# Substitutions in a nanobody designed against a DUF814 domain-containing protein

Target sequence: METKDKEISEKFRKFEIDSGWTVYVGKNSENNDELTFRFAKPQDYWFHIRGASGSHTVLKGNQNITPPKDIIKKAASIAAYYSSQRNAKYVPVAFTQRKYVRKPKGANPGAVSVSKEEVVMVEPGLPKGEPTE

Starting nanobody (VHH) sequence: QVQLVESGGGLVQAGGSLRLSCAASGYTESSLDMGWFRQAPGKEREGVAAMDNLGTATLYADSVKGRFTISRDKGKNTVYLQMDSLKPEDTATYYCAADDIISLRRDAEHWGQGTQVTVSS

Predicted structure:
Amino acid sequence: METKDKEISEKFRKFEIDSGWTVYVGKNSENNDELTFRFAKPQDYWFHIRGASGSHTVLKGNQNITPPKDIIKKAASIAAYYSSQRNAKYVPVAFTQRKYVRKPKGANPGAVSVSKEEVVMVEPGLPKGEPTE
Amino acid sequence: QVQLVESGGGLVQAGGSLRLSCAASGYTESSLDMGWFRQAPGKEREGVAAMDNLGTATLYADSVKGRFTISRDKGKNTVYLQMDSLKPEDTATYYCAADDIISLRRDAEHWGQGTQVTVSS
Repeated sequence: METKDKEISEKFRKFEIDSGWTVYVGKNSENNDELTFRFAKPQDYWFHIRGASGSHTVLKGNQNITPPKDIIKKAASIAAYYSSQRNAKYVPVAFTQRKYVRKPKGANPGAVSVSKEEVVMVEPGLPKGEPTE
Repeated sequence: QVQLVESGGGLVQAGGSLRLSCAASGYTESSLDMGWFRQAPGKEREGVAAMDNLGTATLYADSVKGRFTISRDKGKNTVYLQMDSLKPEDTATYYCAADDIISLRRDAEHWGQGTQVTVSS
């Protein structure tokens, strides 16, 4: 378990938010694909800045429980922070369950197709007290 | 306490147009994300279109994309649904909804009473 945690931290940024919820962010295009298609489970929530470039973000927590809205907003703020829109005040973040995220045939690393998206408007930011990278 | 009031429903021939309006009242601090859902008899309620409180992000159901347009008065809690090229399949009760997430899939926190749209052949 400790060895797996070390390997995860080398590929993904990790943020523990309110009890039981953890956010992971891919560090590059290949790590984004690994995060989304190998690490995330079908029911996990997936986030990405809408209409701009950014990292993939996955929310994990108590399985089979729909995350509360405040948790969704915190995960979306992290996704926006790791995007080209980091310095904007109010940005749209798309989110859906991982099972609605697909890798189109021949797509470049990190490129995906998303269905059944929802959107939340957030300010980019990290959880209070977390160091920036 | 938020109240949502829809208007603009009616009977229209296929290929015609209608414009629905929804006014929110009882809201005192910030604008809401707002949208439209519809339900035909014997069917589940489905999301149609939604827009954020500033009018910058929109979602549309695939079945209405290119035919319906959601808009809002800037700085006001009034949203509109312009429905063009109407089909009999668009016949439903249309509900205004308000929330703080833009979604066509989750139940909203606030709902209007609905307005009937009937599209005849």

The target was a DUF814 domain-containing protein from the Bacteroidota/Chlorobiota group. The site comprised strand residues Tyr45, Pro92, Phe95 and Glu118 to Met121, helical residues Lys69, Ile72 and Lys73, and loop residues Arg50, Thr66, Tyr90, Tyr100, Lys116 and Glu117. The binder approached it through its CDR2 and CDR3 loops. Numbering is sequential along each chain and follows no antibody scheme.

All structures and binding effects were computed rather than measured. Each trial modified the parent sequence, meaning the best design up to that point.

## Trial 1

Aspartate was introduced in place of binder Arg106, which lay against target Glu118 and formed a salt bridge with it. Following this substitution, the binder was predicted to bind far more weakly, and the parent sequence was kept. No reliable binding pose emerged. Loss of the salt bridge, compounded by repulsion between carboxylates, was the likely cause.

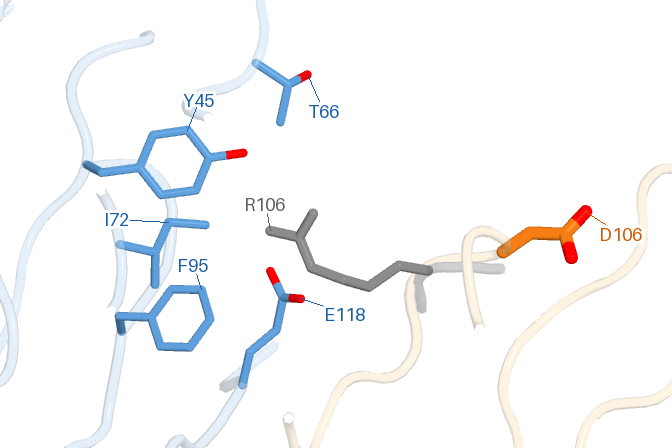
Aspartate (new side chain, orange) in place of Arg106 (old side chain, gray), with target Tyr45, Thr66, Ile72, Phe95 and Glu118 in blue. In every panel, a dashed line is a polar contact in that particular model; the text goes by what most predictions agree on, which may be fewer bonds.

## Trial 2

Lysine was tested in place of binder Arg106, the partner of target Glu118. The predicted outcome was a greatly destabilized complex, and arginine was retained. The variant could not be placed with confidence. Positive charge alone therefore seemed insufficient, and the reach and hydrogen-bonding geometry of arginine's guanidinium group may have mattered.

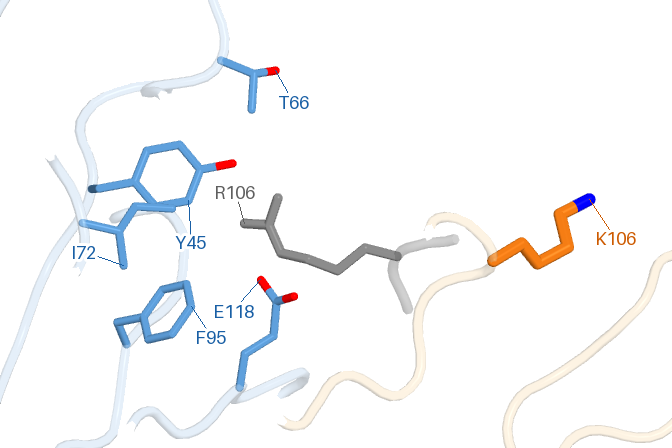
Lysine in place of Arg106, overlaid on the parent pose, with target Phe95 and Glu118.

## Trial 3

Glutamate was put in place of binder Asp100, which formed salt bridges with target Lys69 and Lys73. Once it was introduced, the design became a tighter binder in the model and was adopted as the parent sequence. Glu100 kept only the bridge to Lys73, while binder Arg106 lost its packing against target Glu118 but kept the charge pairing. The longer side chain may have met Lys73 with better geometry.

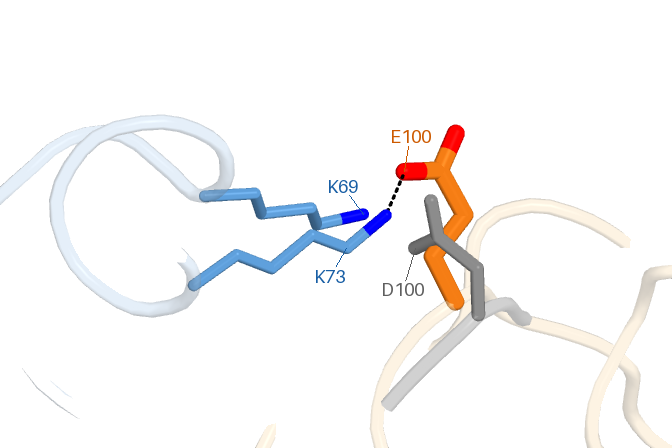
Glutamate in place of Asp100, with target Lys69 and Lys73.

## Trial 4

This trial concerned asparagine in place of binder Leu32, a CDR1 residue without persistent target contact. The substitution helped predicted binding and was carried forward. Asn32 also lacked a stable partner on the target, so the contacts did not explain the gain.

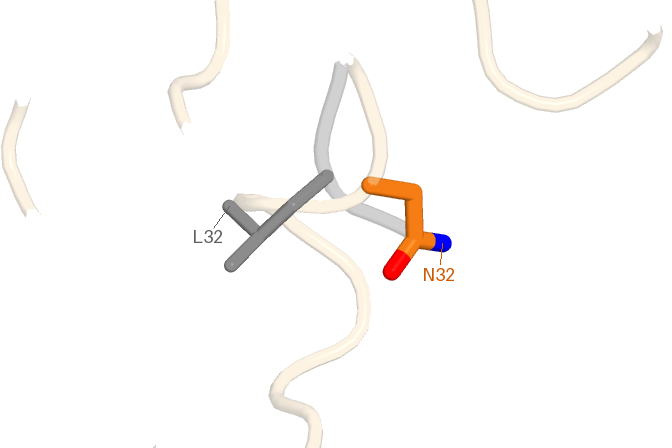
Asparagine in place of Leu32, with no target residue near enough to be drawn.

## Trial 5

The binder received tyrosine in place of both Asp52 and Ile101, and serine in place of Arg106. On the target, Asp52 had touched Met121, Ile101 had rested against Lys69 and Phe95, and Arg106 had paired with Glu118. In the computational screen, the combination was predicted to weaken binding greatly and was discarded. Its pose was uncertain. Losing Arg106 could have sufficed, given the earlier trials, so neither tyrosine could be judged separately.

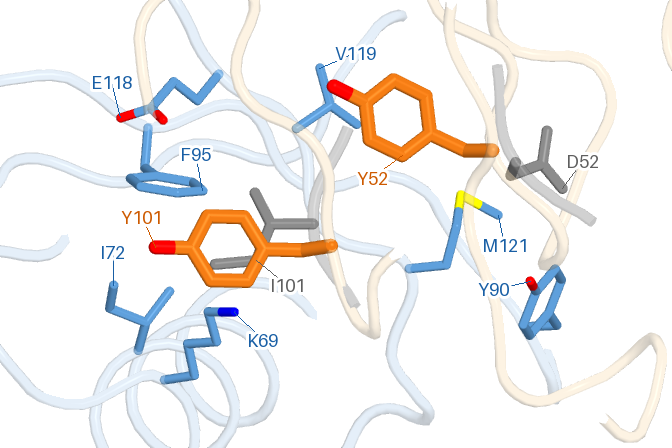
Tyrosines in place of Asp52 and Ile101, overlaid on the parent pose, with target Lys69, Tyr90, Phe95 and Met121.

## Trial 6

Phenylalanine was introduced in place of binder Thr56, and valine in place of Ala57. Thr56 had only grazed target Met121, and Ala57 had lightly brushed target Arg50, Pro92, Val119 and Met121. Following these substitutions, the binder was predicted to bind more strongly, and both entered the parent sequence.

Phe56 lay against target Tyr90 and Met121, and Val57 against Pro92 and Val119, although the backbone of binder Thr58 lost its hydrogen bond to target Arg50. Fuller coverage of this hydrophobic patch probably outweighed that loss, but neither substitution was tested alone.

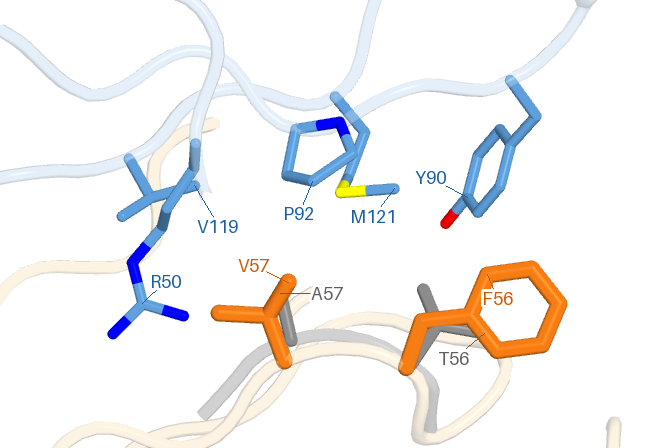
Phenylalanine in place of Thr56 and valine in place of Ala57, with target Arg50, Tyr90, Pro92, Val119 and Met121.

## Trial 7

Proline was put in place of binder Asn53, and histidine in place of Ile102. Asn53 had marginal contact with target Tyr90, whereas Ile102 sat against target Val119 and Met121 and shared a backbone-to-backbone hydrogen bond with Val119. Once both were introduced, the design became a far weaker binder by prediction and was dropped. No dependable pose was found. Polar histidine may have suited the hydrophobic strand poorly, or proline may have distorted CDR2.

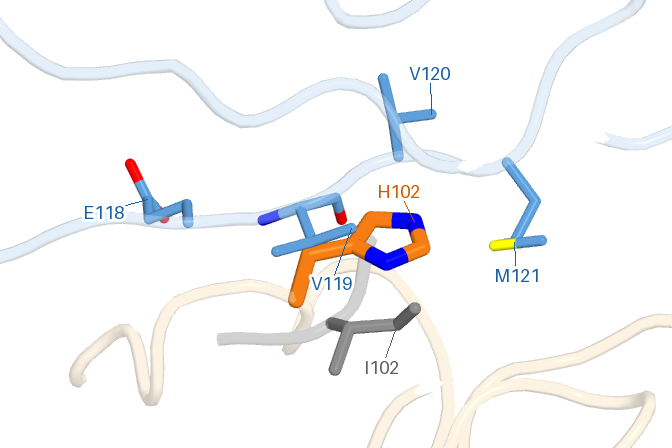
Histidine in place of Ile102, overlaid on the parent pose, with target Glu118 to Met121.

## Trial 8

Under consideration here were glutamate in place of binder Phe56 and lysine in place of Arg105. Phe56 had covered target Tyr90 and Met121, and Arg105 had touched target Lys116 despite their like charges. The pair hurt predicted binding and was not retained.

Glu56 scarcely reached Met121, and Lys105 rested against target Glu118. Binder Thr58 regained its hydrogen bond to target Arg50, while binder Asp52 lost one that it made to Tyr90 in the parent. Giving up the aromatic contacts without a replacement at position 56 was a plausible cause, though Lys105 may have contributed.

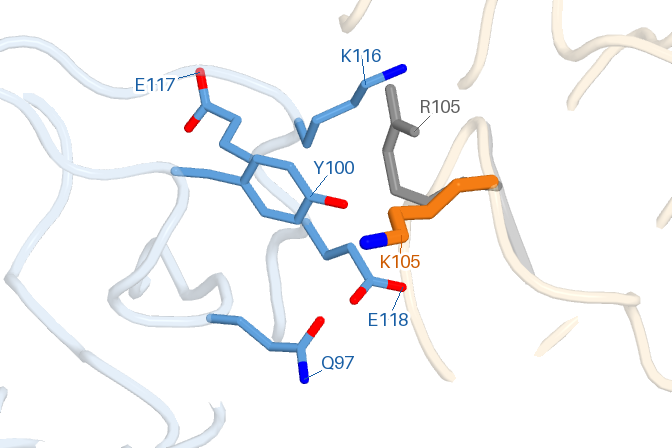
Lysine in place of Arg105, with target Tyr100, Lys116, Glu117 and Glu118.

## Trial 9

The binder received lysine in place of Leu54, alanine in place of Leu59 and tyrosine in place of Asp99. On the target, Leu54 had contacted Tyr90, Leu59 had contacted Glu117 and Val119, and Asp99 had formed a salt bridge with Lys69. In the screen, this set was predicted to weaken binding severely, and the parent sequence stood. The binding mode was unresolved. Lost hydrophobic contact and the lost salt bridge could each have played a part.

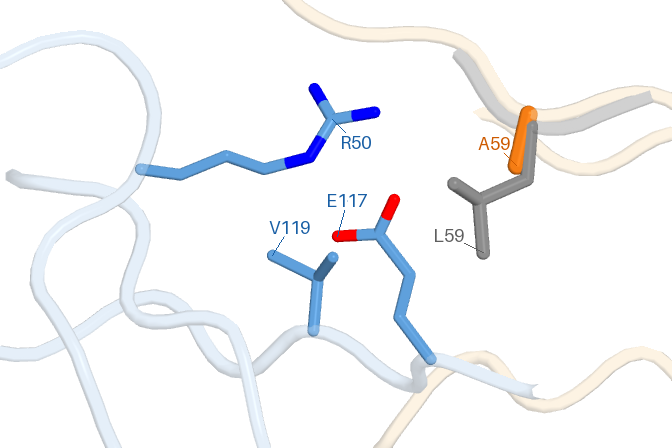
Alanine in place of Leu59, overlaid on the parent pose, with target Arg50, Glu117 and Val119.

## Trial 10

Leucine was tested in place of binder Arg106, which still paired with target Glu118. Following this substitution, the binder was expected to bind far more weakly, so arginine stayed.

Leu106 made no lasting target contact. Binder Asn53 gained a hydrogen bond to target Tyr90, binder Leu59 lost contact with target Glu117, and the charge of binder Arg105 no longer lay near target Lys116. Together with the aspartate and lysine results, this suggested a specific need for arginine opposite Glu118.

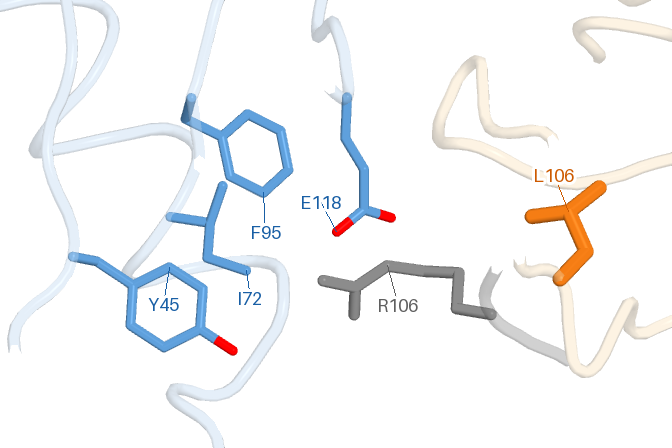
Leucine in place of Arg106, with target Tyr45, Ile72, Phe95 and Glu118.

## Trial 11

Phenylalanine was put in place of binder Leu54, which leaned on target Tyr90. The computed outcome was a complex of about the same stability, and leucine was kept. Phe54 also contacted Tyr90, while binder Phe56 lost its packing with target Met121. Either hydrophobic side chain appeared adequate at position 54.

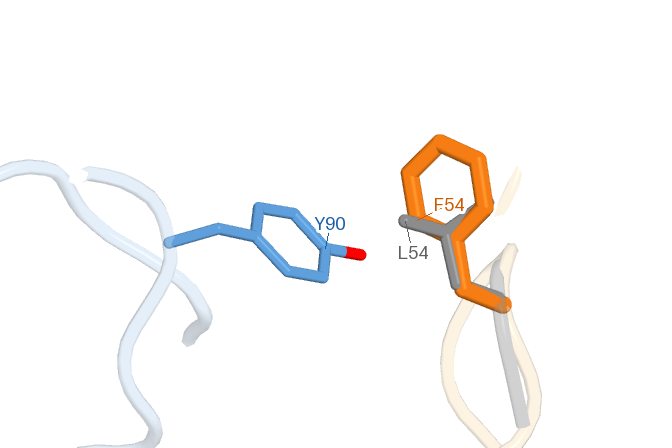
Phenylalanine in place of Leu54, with target Tyr90.

## Trial 12

Phenylalanine was tested in place of binder Asp52, which hydrogen-bonded to target Tyr90 and touched Met121. Once it was introduced, the design became a much weaker binder in the model and was set aside. It had no well-defined pose. The ring could not form that hydrogen bond and probably crowded the interface, as tyrosine might have done in trial 5.

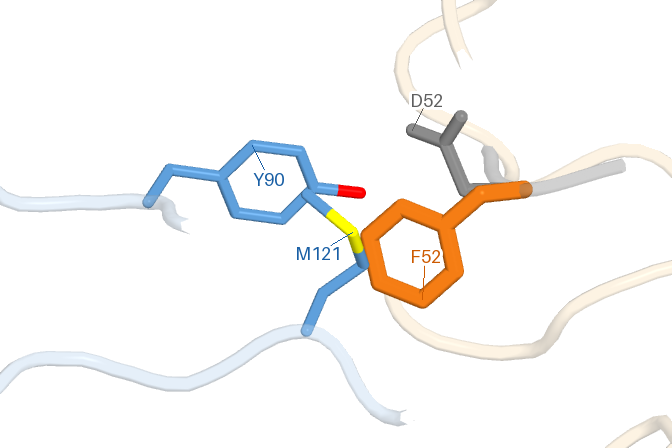
Phenylalanine in place of Asp52, overlaid on the parent pose, with target Tyr90 and Met121.

## Trial 13

This trial combined arginine in place of binder Phe56, alanine in place of Thr58 and aspartate in place of Glu109. On the target, Phe56 had lain against Tyr90 and Met121, Thr58 had skimmed Arg50, and Glu109 had formed a salt bridge with Lys69. The set helped predicted binding and entered the parent sequence.

Arg56 hydrogen-bonded to the Tyr90 backbone, Ala58 still skimmed Arg50, and Asp109 kept the salt bridge. Binder Ile101 gained contact with target Ile72, while binder Asp52 lost its hydrogen bond to Tyr90, suggesting that this bond was dispensable. The new contacts may have more than replaced the aromatic packing, but no single substitution could be credited.

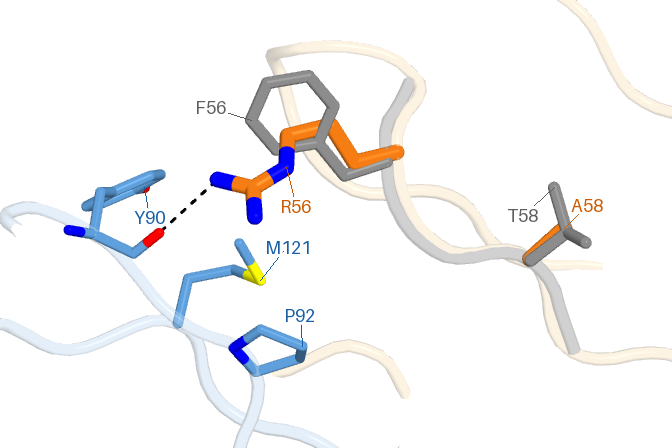
Arginine in place of Phe56 and alanine in place of Thr58, with target Tyr90, Pro92 and Met121.

## Trial 14

Alanine was introduced in place of binder Ser30, a CDR1 residue in faint contact with target Lys73. In the screen, it was predicted to leave binding essentially unchanged, and serine was retained. Ala30 had no consistent target contact, suggesting that this peripheral position contributed little.

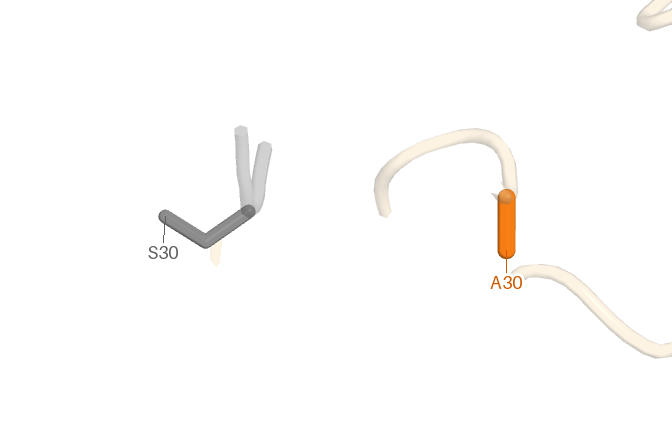
Alanine in place of Ser30, with the parent overlaid on the variant's pose and no target residue near enough to be drawn.

## Trial 15

Glutamine was put in place of binder Leu59, which rested on target Val119. Following this substitution, the binder was predicted to bind far more weakly, and leucine was kept. The variant could not be positioned reliably. A polar amide was probably a poor partner for the nonpolar valine.

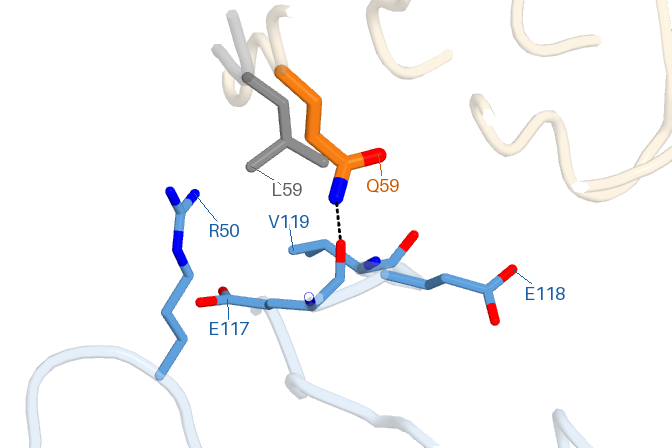
Glutamine in place of Leu59, with target Arg50, Glu117, Glu118 and Val119.

## Final design

The best design came from trial 13 and carried Asn32, Arg56, Val57, Ala58, Glu100 and Asp109. It was predicted to bind far better than the starting nanobody, through a confidently modelled interface.

Final sequence: QVQLVESGGGLVQAGGSLRLSCAASGYTESSNDMGWFRQAPGKEREGVAAMDNLGRVALYADSVKGRFTISRDKGKNTVYLQMDSLKPEDTATYYCAADEIISLRRDADHWGQGTQVTVSS

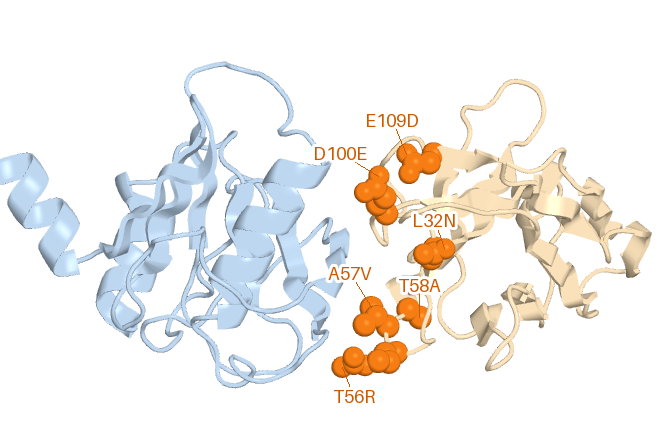
The final complex, with the target in pale blue, the binder in pale orange and side chains that differ from the start as orange spheres.

## What the predictions favored

In CDR3, the predictions most clearly favored arginine at position 106, opposite target Glu118. Acidic residues at 99, 100 and 109 complemented target Lys69 and Lys73, with glutamate preferred over aspartate at 100. Binder Ile101 covered target Ile72 and Phe95, Ile102 paired with the target Val119 backbone, and Ser103 hydrogen-bonded to target Glu118, although none of these three was tested alone.

In CDR2, the favored designs set hydrophobic side chains against target Tyr90, Pro92 and Val119: leucine or phenylalanine at 54, valine at 57 and leucine at 59. Position 56 engaged Tyr90 through either phenylalanine packing or an arginine hydrogen bond, each seen only alongside other substitutions.

The predictions argued against replacing binder Arg106, even with lysine, and against a bulky ring at 52 or polar glutamine at 59. Glutamate at 56 and histidine at 102 were also suspect, but only on the evidence of combined substitutions.